Interviewer: What surface of the target does this nanobody cover?

Designer: The target is an archaeal ribosomal-protein-alanine N-acetyltransferase, and the modelled site spans helices, strands and loops that mix aromatic, aliphatic and charged side chains. Every structure and outcome we discuss is a prediction, not an experimental result.

Interviewer: The target sequence is: MFSVIKIASETLTEQYNPSLFNYFYETYPQGFLVAEKAHKIIGFIVGVKTSINSARILMLSVSKPYRRQKIGSTLLKQFIEQITKEHIRNITLEVRTKNHEAIKFYEKHDFKITNKITKFYQNGEDAYIMEKTLF

The starting nanobody is: QVQLQESGGGLVQAGGSLRLSCAASGFIFNIKLMGWYRQAPGKEREFVAAISNGQSPGYADSVKGRFTISRDNAKNTVYLQMNSLKPEDTAVYYCAAFLVTVAETEEYWGQGTQVTVSS

Co-folded model of the target and the binder:
Amino acid sequence: MFSVIKIASETLTEQYNPSLFNYFYETYPQGFLVAEKAHKIIGFIVGVKTSINSARILMLSVSKPYRRQKIGSTLLKQFIEQITKEHIRNITLEVRTKNHEAIKFYEKHDFKITNKITKFYQNGEDAYIMEKTLF
Amino acid sequence: QVQLQESGGGLVQAGGSLRLSCAASGFIFNIKLMGWYRQAPGKEREFVAAISNGQSPGYADSVKGRFTISRDNAKNTVYLQMNSLKPEDTAVYYCAAFLVTVAETEEYWGQGTQVTVSS
């Protein structure tokens, strides 16, 4: 079990990987949540707003030693709670069609496959678009 | 493969302006984020600006108000308008493009273009 869920800070983004985290922190910090244990990031979720009513989950990752401890579900639930306060009504994401574990995870959280994009990845593999309506 | 081609770098006096361009080609169908990073001699590469395919720009604090990023999705080209340039902006500027999904990130980098700001 992780100790703390919090909005990422500039200091945390400088500690880990500046290539993408700076962009996420600067554009939508409320959509950038981390799970921390002993001052170490053990998982994170990143989303962006795509319109006034819509958001997209870009990344959800949990460090291997901490997987299967509901950290991913907790990050997702808190992200959804945060964006609901901002009147977001629709969430989307893209996932590799062969990533059955991830698809089942999101289906458990009431996401549905709504579209398929062929040759989405550089190796020619397809992606599903999954969506959740929040009302 | 994705290829990124930067252009527009050069020598400019302090207070001047430059416009950088980065055209993406190859298998670019699903690039979600494009942007600019820079590296001055003896320093680590740092974030400058990026913009999503949904037109959401983000900037480093050091360039806010002076730099503007824009993106033409039809041409798969990102632009960086750099105004009020300072000698501290001198660096090699790299275009970057990212395919980001919930489980994976693929990163693509250009070769860089030199920007030199003289006093």

Numbering runs sequentially along each chain, with no antibody scheme. Each round alters the parent sequence, meaning the best design so far. What does E to T at binder position 107 do?

Designer: Computed binding goes down. The change removes a negative charge from CDR3, but neither the start nor this variant has a reliable placement on the target, so contacts cannot explain the result.

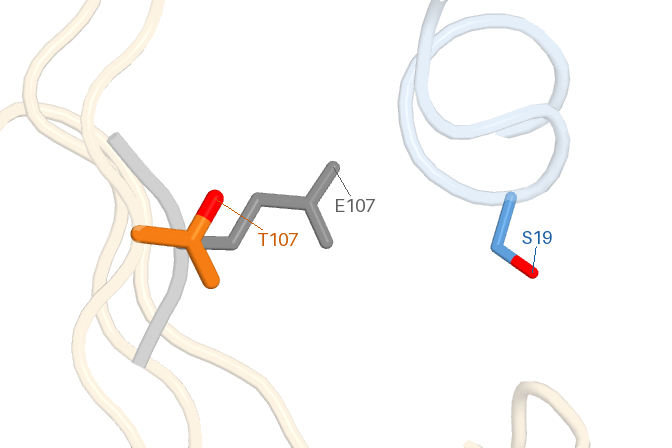
E to T at position 107 near target S19, with the old side chain gray, the new one orange and target residues blue. The close-ups each come from a single predicted structure, whose polar contacts are dashed; the text goes by what most predictions agree on, which may be fewer bonds.

Interviewer: And L to Q at position 33?

Designer: It ranks lower. A polar amide replaces a hydrophobic side chain in CDR1, with the binding geometry still uncertain. Leucine stays.

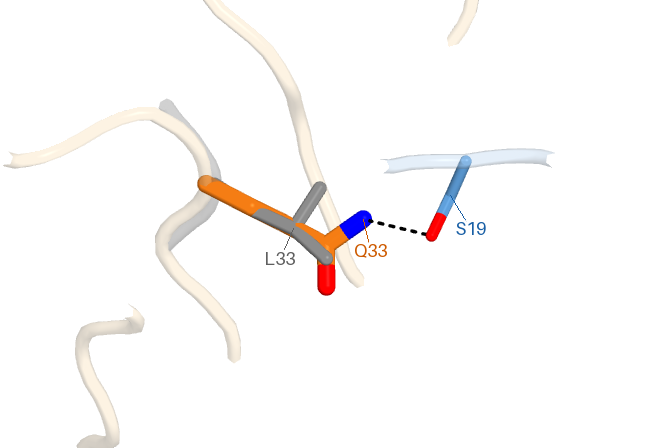
L to Q at position 33 near target S19, with the old binder overlaid on the new pose.

Interviewer: What about S to K at position 52?

Designer: The predicted effect is negative. This puts a long, positively charged side chain in CDR2, though what it would meet is unclear.

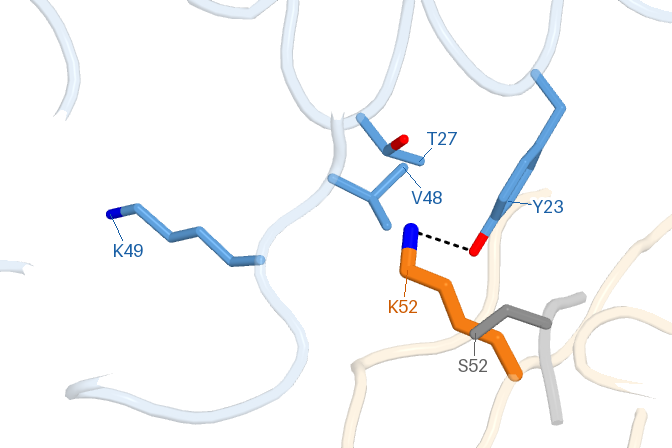
S to K at position 52, with target Y23, T27, V48 and K49.

Interviewer: Suppose L to W at position 33 comes with V to W at position 102?

Designer: The pair is expected to reduce affinity. CDR1 and CDR3 both gain bulk, but there is no dependable pose, and neither tryptophan can be blamed separately.

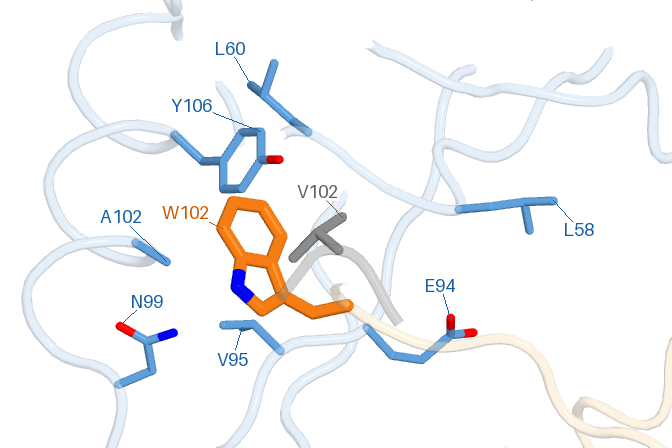
V to W at position 102, with target residues including L58, V95 and Y106.

Interviewer: How does T to I at position 101 fare?

Designer: It ranks below the parent sequence. CDR3 keeps a branched side chain and loses a hydroxyl, whose role cannot be read from such uncertain structures.

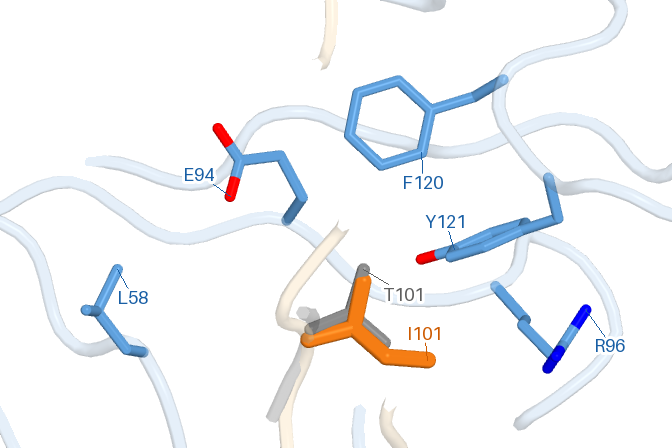
T to I at position 101, with target L58, E94, R96, F120 and Y121.

Interviewer: And E to G at position 104?

Designer: Computed binding falls. Glycine removes a charge and generally loosens a loop, but I have no trustworthy contacts to connect either property to the result.

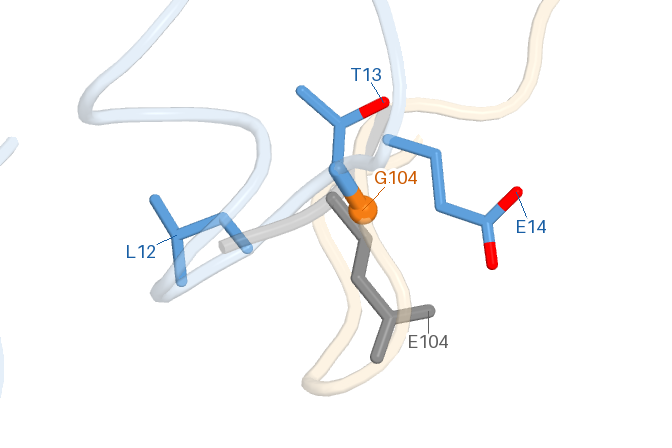
E to G at position 104 near target L12, T13 and E14, with the old binder overlaid on the new pose.

Interviewer: What happens with A to Q at position 50?

Designer: That has a negative predicted effect. This CDR2 residue becomes larger and more polar, and the placement remains unresolved.

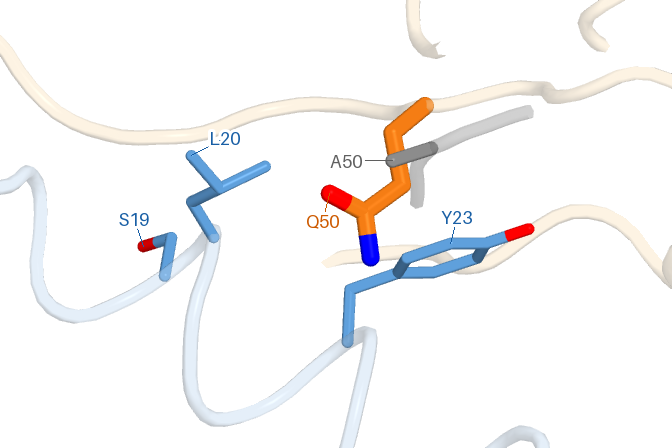
A to Q at position 50, with target S19, L20 and Y23.

Interviewer: What about F to K at position 98?

Designer: The variant ranks lower. It trades an aromatic ring in CDR3 for a flexible, charged chain, again without a pose to interpret. The start remains the parent sequence.

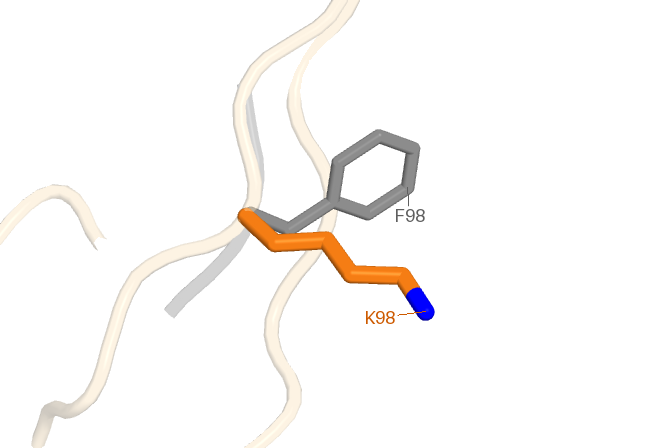
F to K at position 98, with the old binder overlaid on the new pose and no target residue close enough to draw.

Interviewer: And I to Y at position 31?

Designer: Computed binding goes up sharply, and this becomes the parent sequence. With isoleucine the nanobody has no settled placement; now Y31 in CDR1 rests against target E94, I117 and F120. A broad ring with a polar tip plausibly suits this patch, where hydrophobic side chains lie beside an acid, and may help anchor the nanobody.

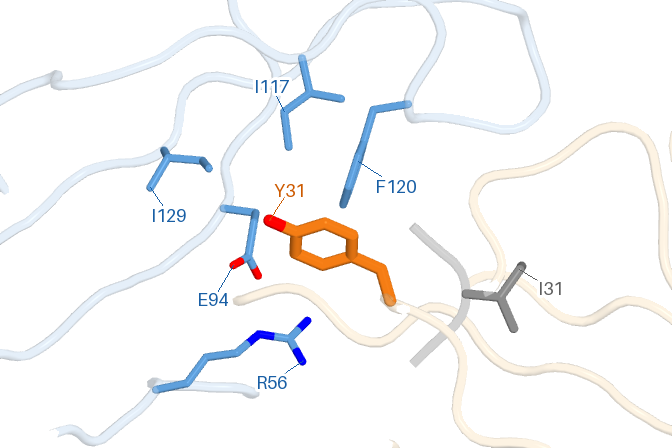
I to Y at position 31 among target R56, E94, I117, F120 and I129, with the old binder overlaid on the new pose.

Interviewer: On that background, what does S to K at position 52 do?

Designer: It is expected to reduce affinity, so serine stays. S52 lies against target Y23 and makes a backbone hydrogen bond to it. Lysine loses those contacts and sits near target R56, which suggests repulsion between positive charges. Contacts shift elsewhere too: binder Y37 gains a hydrogen bond to the backbone of target S19, while binder Y31 leaves target E94.

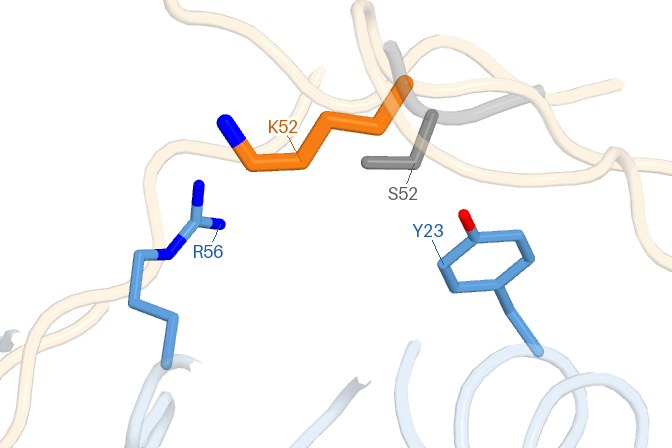
S to K at position 52, with target Y23 and R56.

Interviewer: How about L to I at position 33?

Designer: Computed binding is essentially unchanged, and the parent sequence keeps leucine. L33 touches target L20, Y23 and F24, whereas isoleucine reaches only Y23 and F24. I infer that a hydrophobic side chain against those rings is enough here.

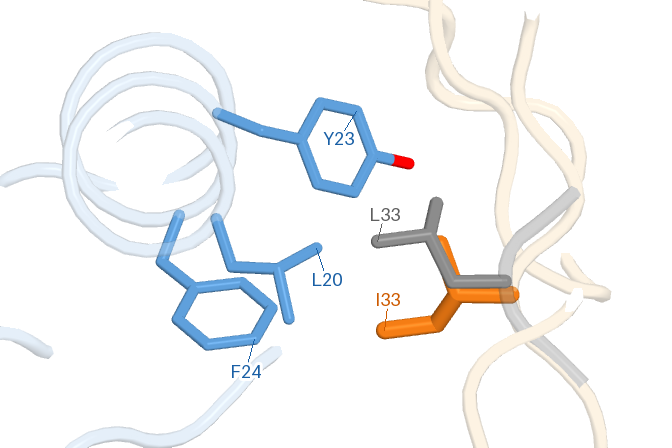
L to I at position 33, with target L20, Y23 and F24.

Interviewer: What of N to S at position 30 together with Y to S at position 31?

Designer: That round ranks lower. Position 30 has no consistent target contact with either residue. At 31, serine keeps target F120 but gives up E94 and I117, and binder E104 also draws away from target R96 and Y121. Losing the ring is the likelier cause, although the changes are not separated.

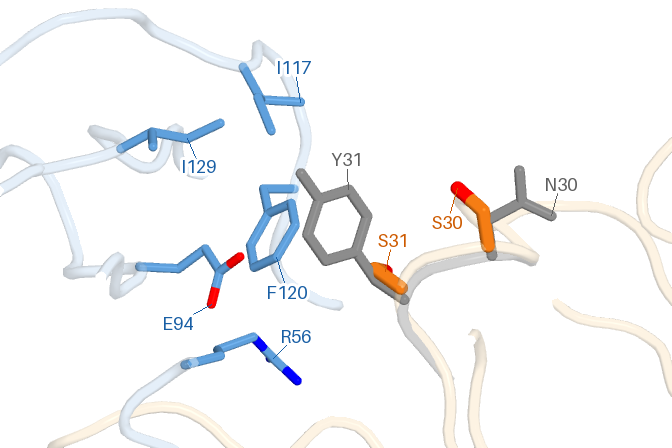
N to S at position 30 and Y to S at position 31, with target residues including E94, I117 and F120.

Interviewer: And S to L at position 52?

Designer: The predicted effect is positive, and leucine is carried forward. It preserves serine's contact and backbone hydrogen bond with target Y23 while also reaching target V48. That hydrophobic neighbor may explain why leucine suits a place where lysine does not. Elsewhere, backbone hydrogen bonds appear from binder Y31 to target R56 and binder E107 to target Q122, while binder L33 and T101 lose touch with target L20 and F120, respectively.

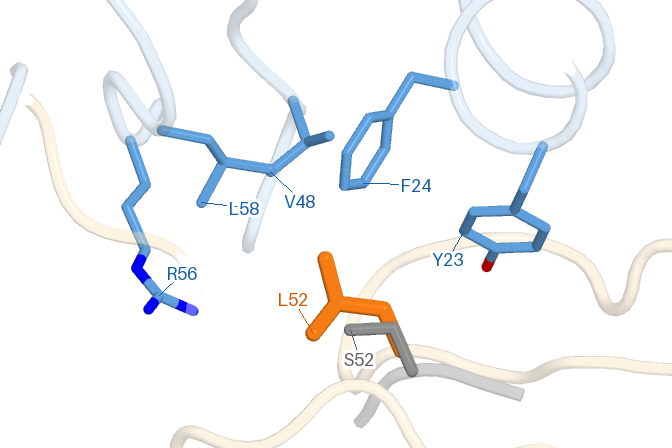
S to L at position 52, with target Y23, F24, V48, R56 and L58.

Interviewer: What comes of K to Y at position 32 with S to P at position 56?

Designer: Together they are expected to enhance affinity, and both enter the parent sequence. K32 has no persistent target contact, and tyrosine only grazes target F120. Proline retains the backbone hydrogen bond that S56 makes to target Y23 and adds contact with target T27; it may also stiffen CDR2. Neither change can take the credit alone. The gain comes despite lost backbone hydrogen bonds from binder V102 to target L60 and binder E107 to target Q122.

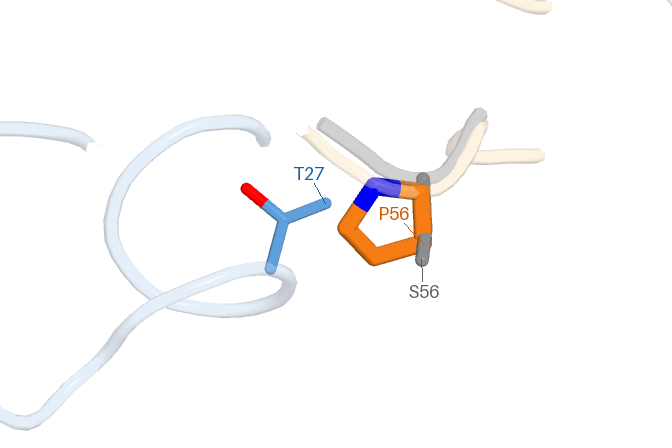
S to P at position 56, with target T27.

Interviewer: What does Q to Y at position 55 do?

Designer: Computed binding goes down steeply. In CDR2, Q55 touches target V48 and hydrogen bonds to the backbone of target K49. Tyrosine touches both residues but lacks that bond. Binder Y31 and V100 also lose their backbone hydrogen bonds to target R56, although binder V102 regains its bond with target L60. The slender amide seems to fit in a way the ring cannot reproduce.

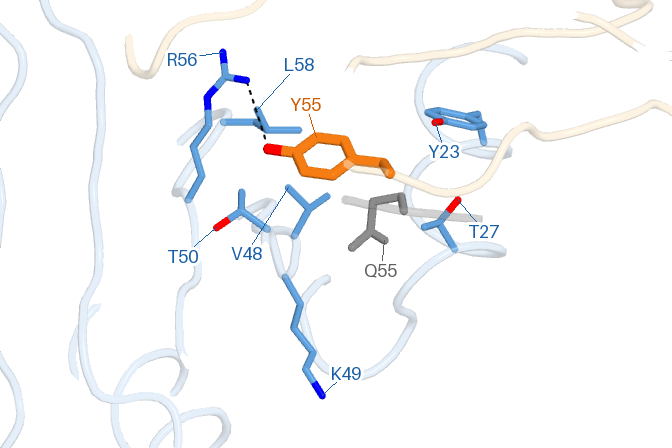
Q to Y at position 55, with target residues including V48, K49 and R56.

Interviewer: And Y to T at position 31 with Q to F at position 55?

Designer: This ranks lower than the parent sequence. Threonine keeps target F120 but loses E94, I117, I129 and the backbone bond to R56. Phenylalanine lies against target Y23, T27, Y28 and V48 without bonding to K49. Binder L52 loses its hold on target Y23 and V48, though some contacts return elsewhere. Either change could contribute, and the contacts do not clearly explain why the drop is smaller than with tyrosine at 55 alone.

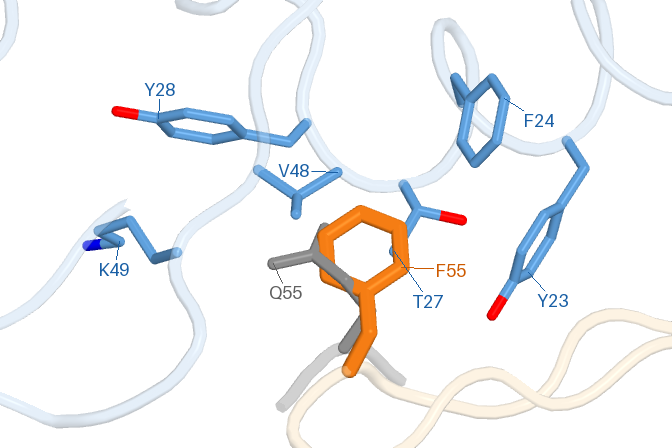
Q to F at position 55, with target Y23, F24, T27, Y28, V48 and K49.

Interviewer: How about A to R at position 50 with V to W at position 102?

Designer: The predicted effect is strongly negative, and neither is kept. Arginine preserves alanine's contact with target Y23 and adds hydrogen bonds to target S19, but binder Y37 loses its own bond there. V102 nestles among target I57, L93, V95 and Y106 and pairs backbone to backbone with target L58. Tryptophan gives that up and merely brushes target Y16, L58, M59 and N99. It is probably too large for valine's niche, though arginine may share the blame.

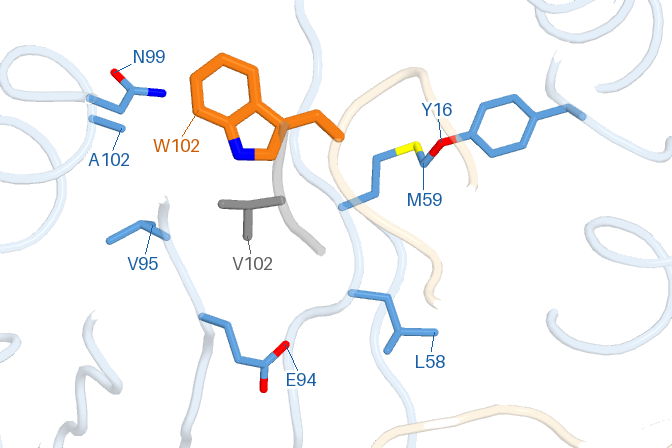
V to W at position 102, with target residues including Y16, L58, M59 and N99.

Interviewer: Which design ranks highest overall?

Designer: The one combining I to Y at position 31, K to Y at position 32, S to L at position 52 and S to P at position 56. It ranks far higher than the start, and its interface is predicted with confidence.

Its sequence is: QVQLQESGGGLVQAGGSLRLSCAASGFIFNYYLMGWYRQAPGKEREFVAAILNGQPPGYADSVKGRFTISRDNAKNTVYLQMNSLKPEDTAVYYCAAFLVTVAETEEYWGQGTQVTVSS

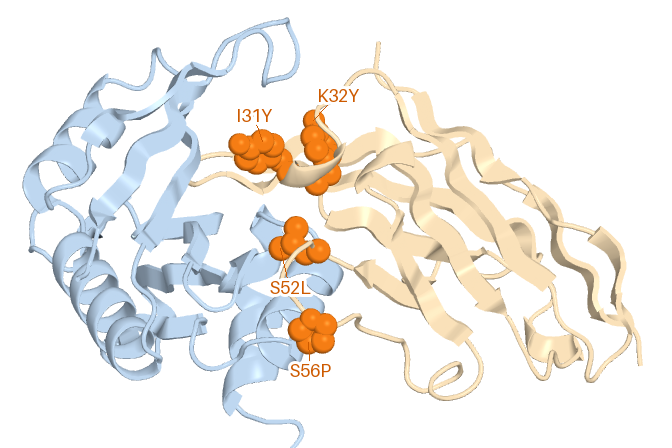
The whole final complex, with the target pale blue, the binder pale orange and side chains that differ from the start as orange spheres.

Interviewer: So what does this target want from a binder?

Designer: In CDR1, the predictions favor tyrosine at 31, against target E94, I117, F120 and I129, and an aliphatic residue at 33, against target Y23 and F24. In CDR2, they favor leucine at 52, spanning target Y23 and V48, and glutamine at 55, bonding to the backbone of target K49. Y32 and P56 in the binder are supported only as a pair.

CDR3 supplies much of the remaining modelled interface. Its V100 and V102 offer compact hydrophobic side chains and backbone hydrogen bonds to the target's strands. Its F98 covers target L20, its T101 hydrogen bonds to target Y121, and its E104 forms a salt bridge with target R96. From the framework, Y37 and F47 meet target S19.

The predictions argue against lysine at binder position 52, near target R56, and against an aromatic ring at 55. With less certainty, because the evidence involves paired changes or unreliable poses, they also disfavor shrinking 31 or enlarging 50 and 102.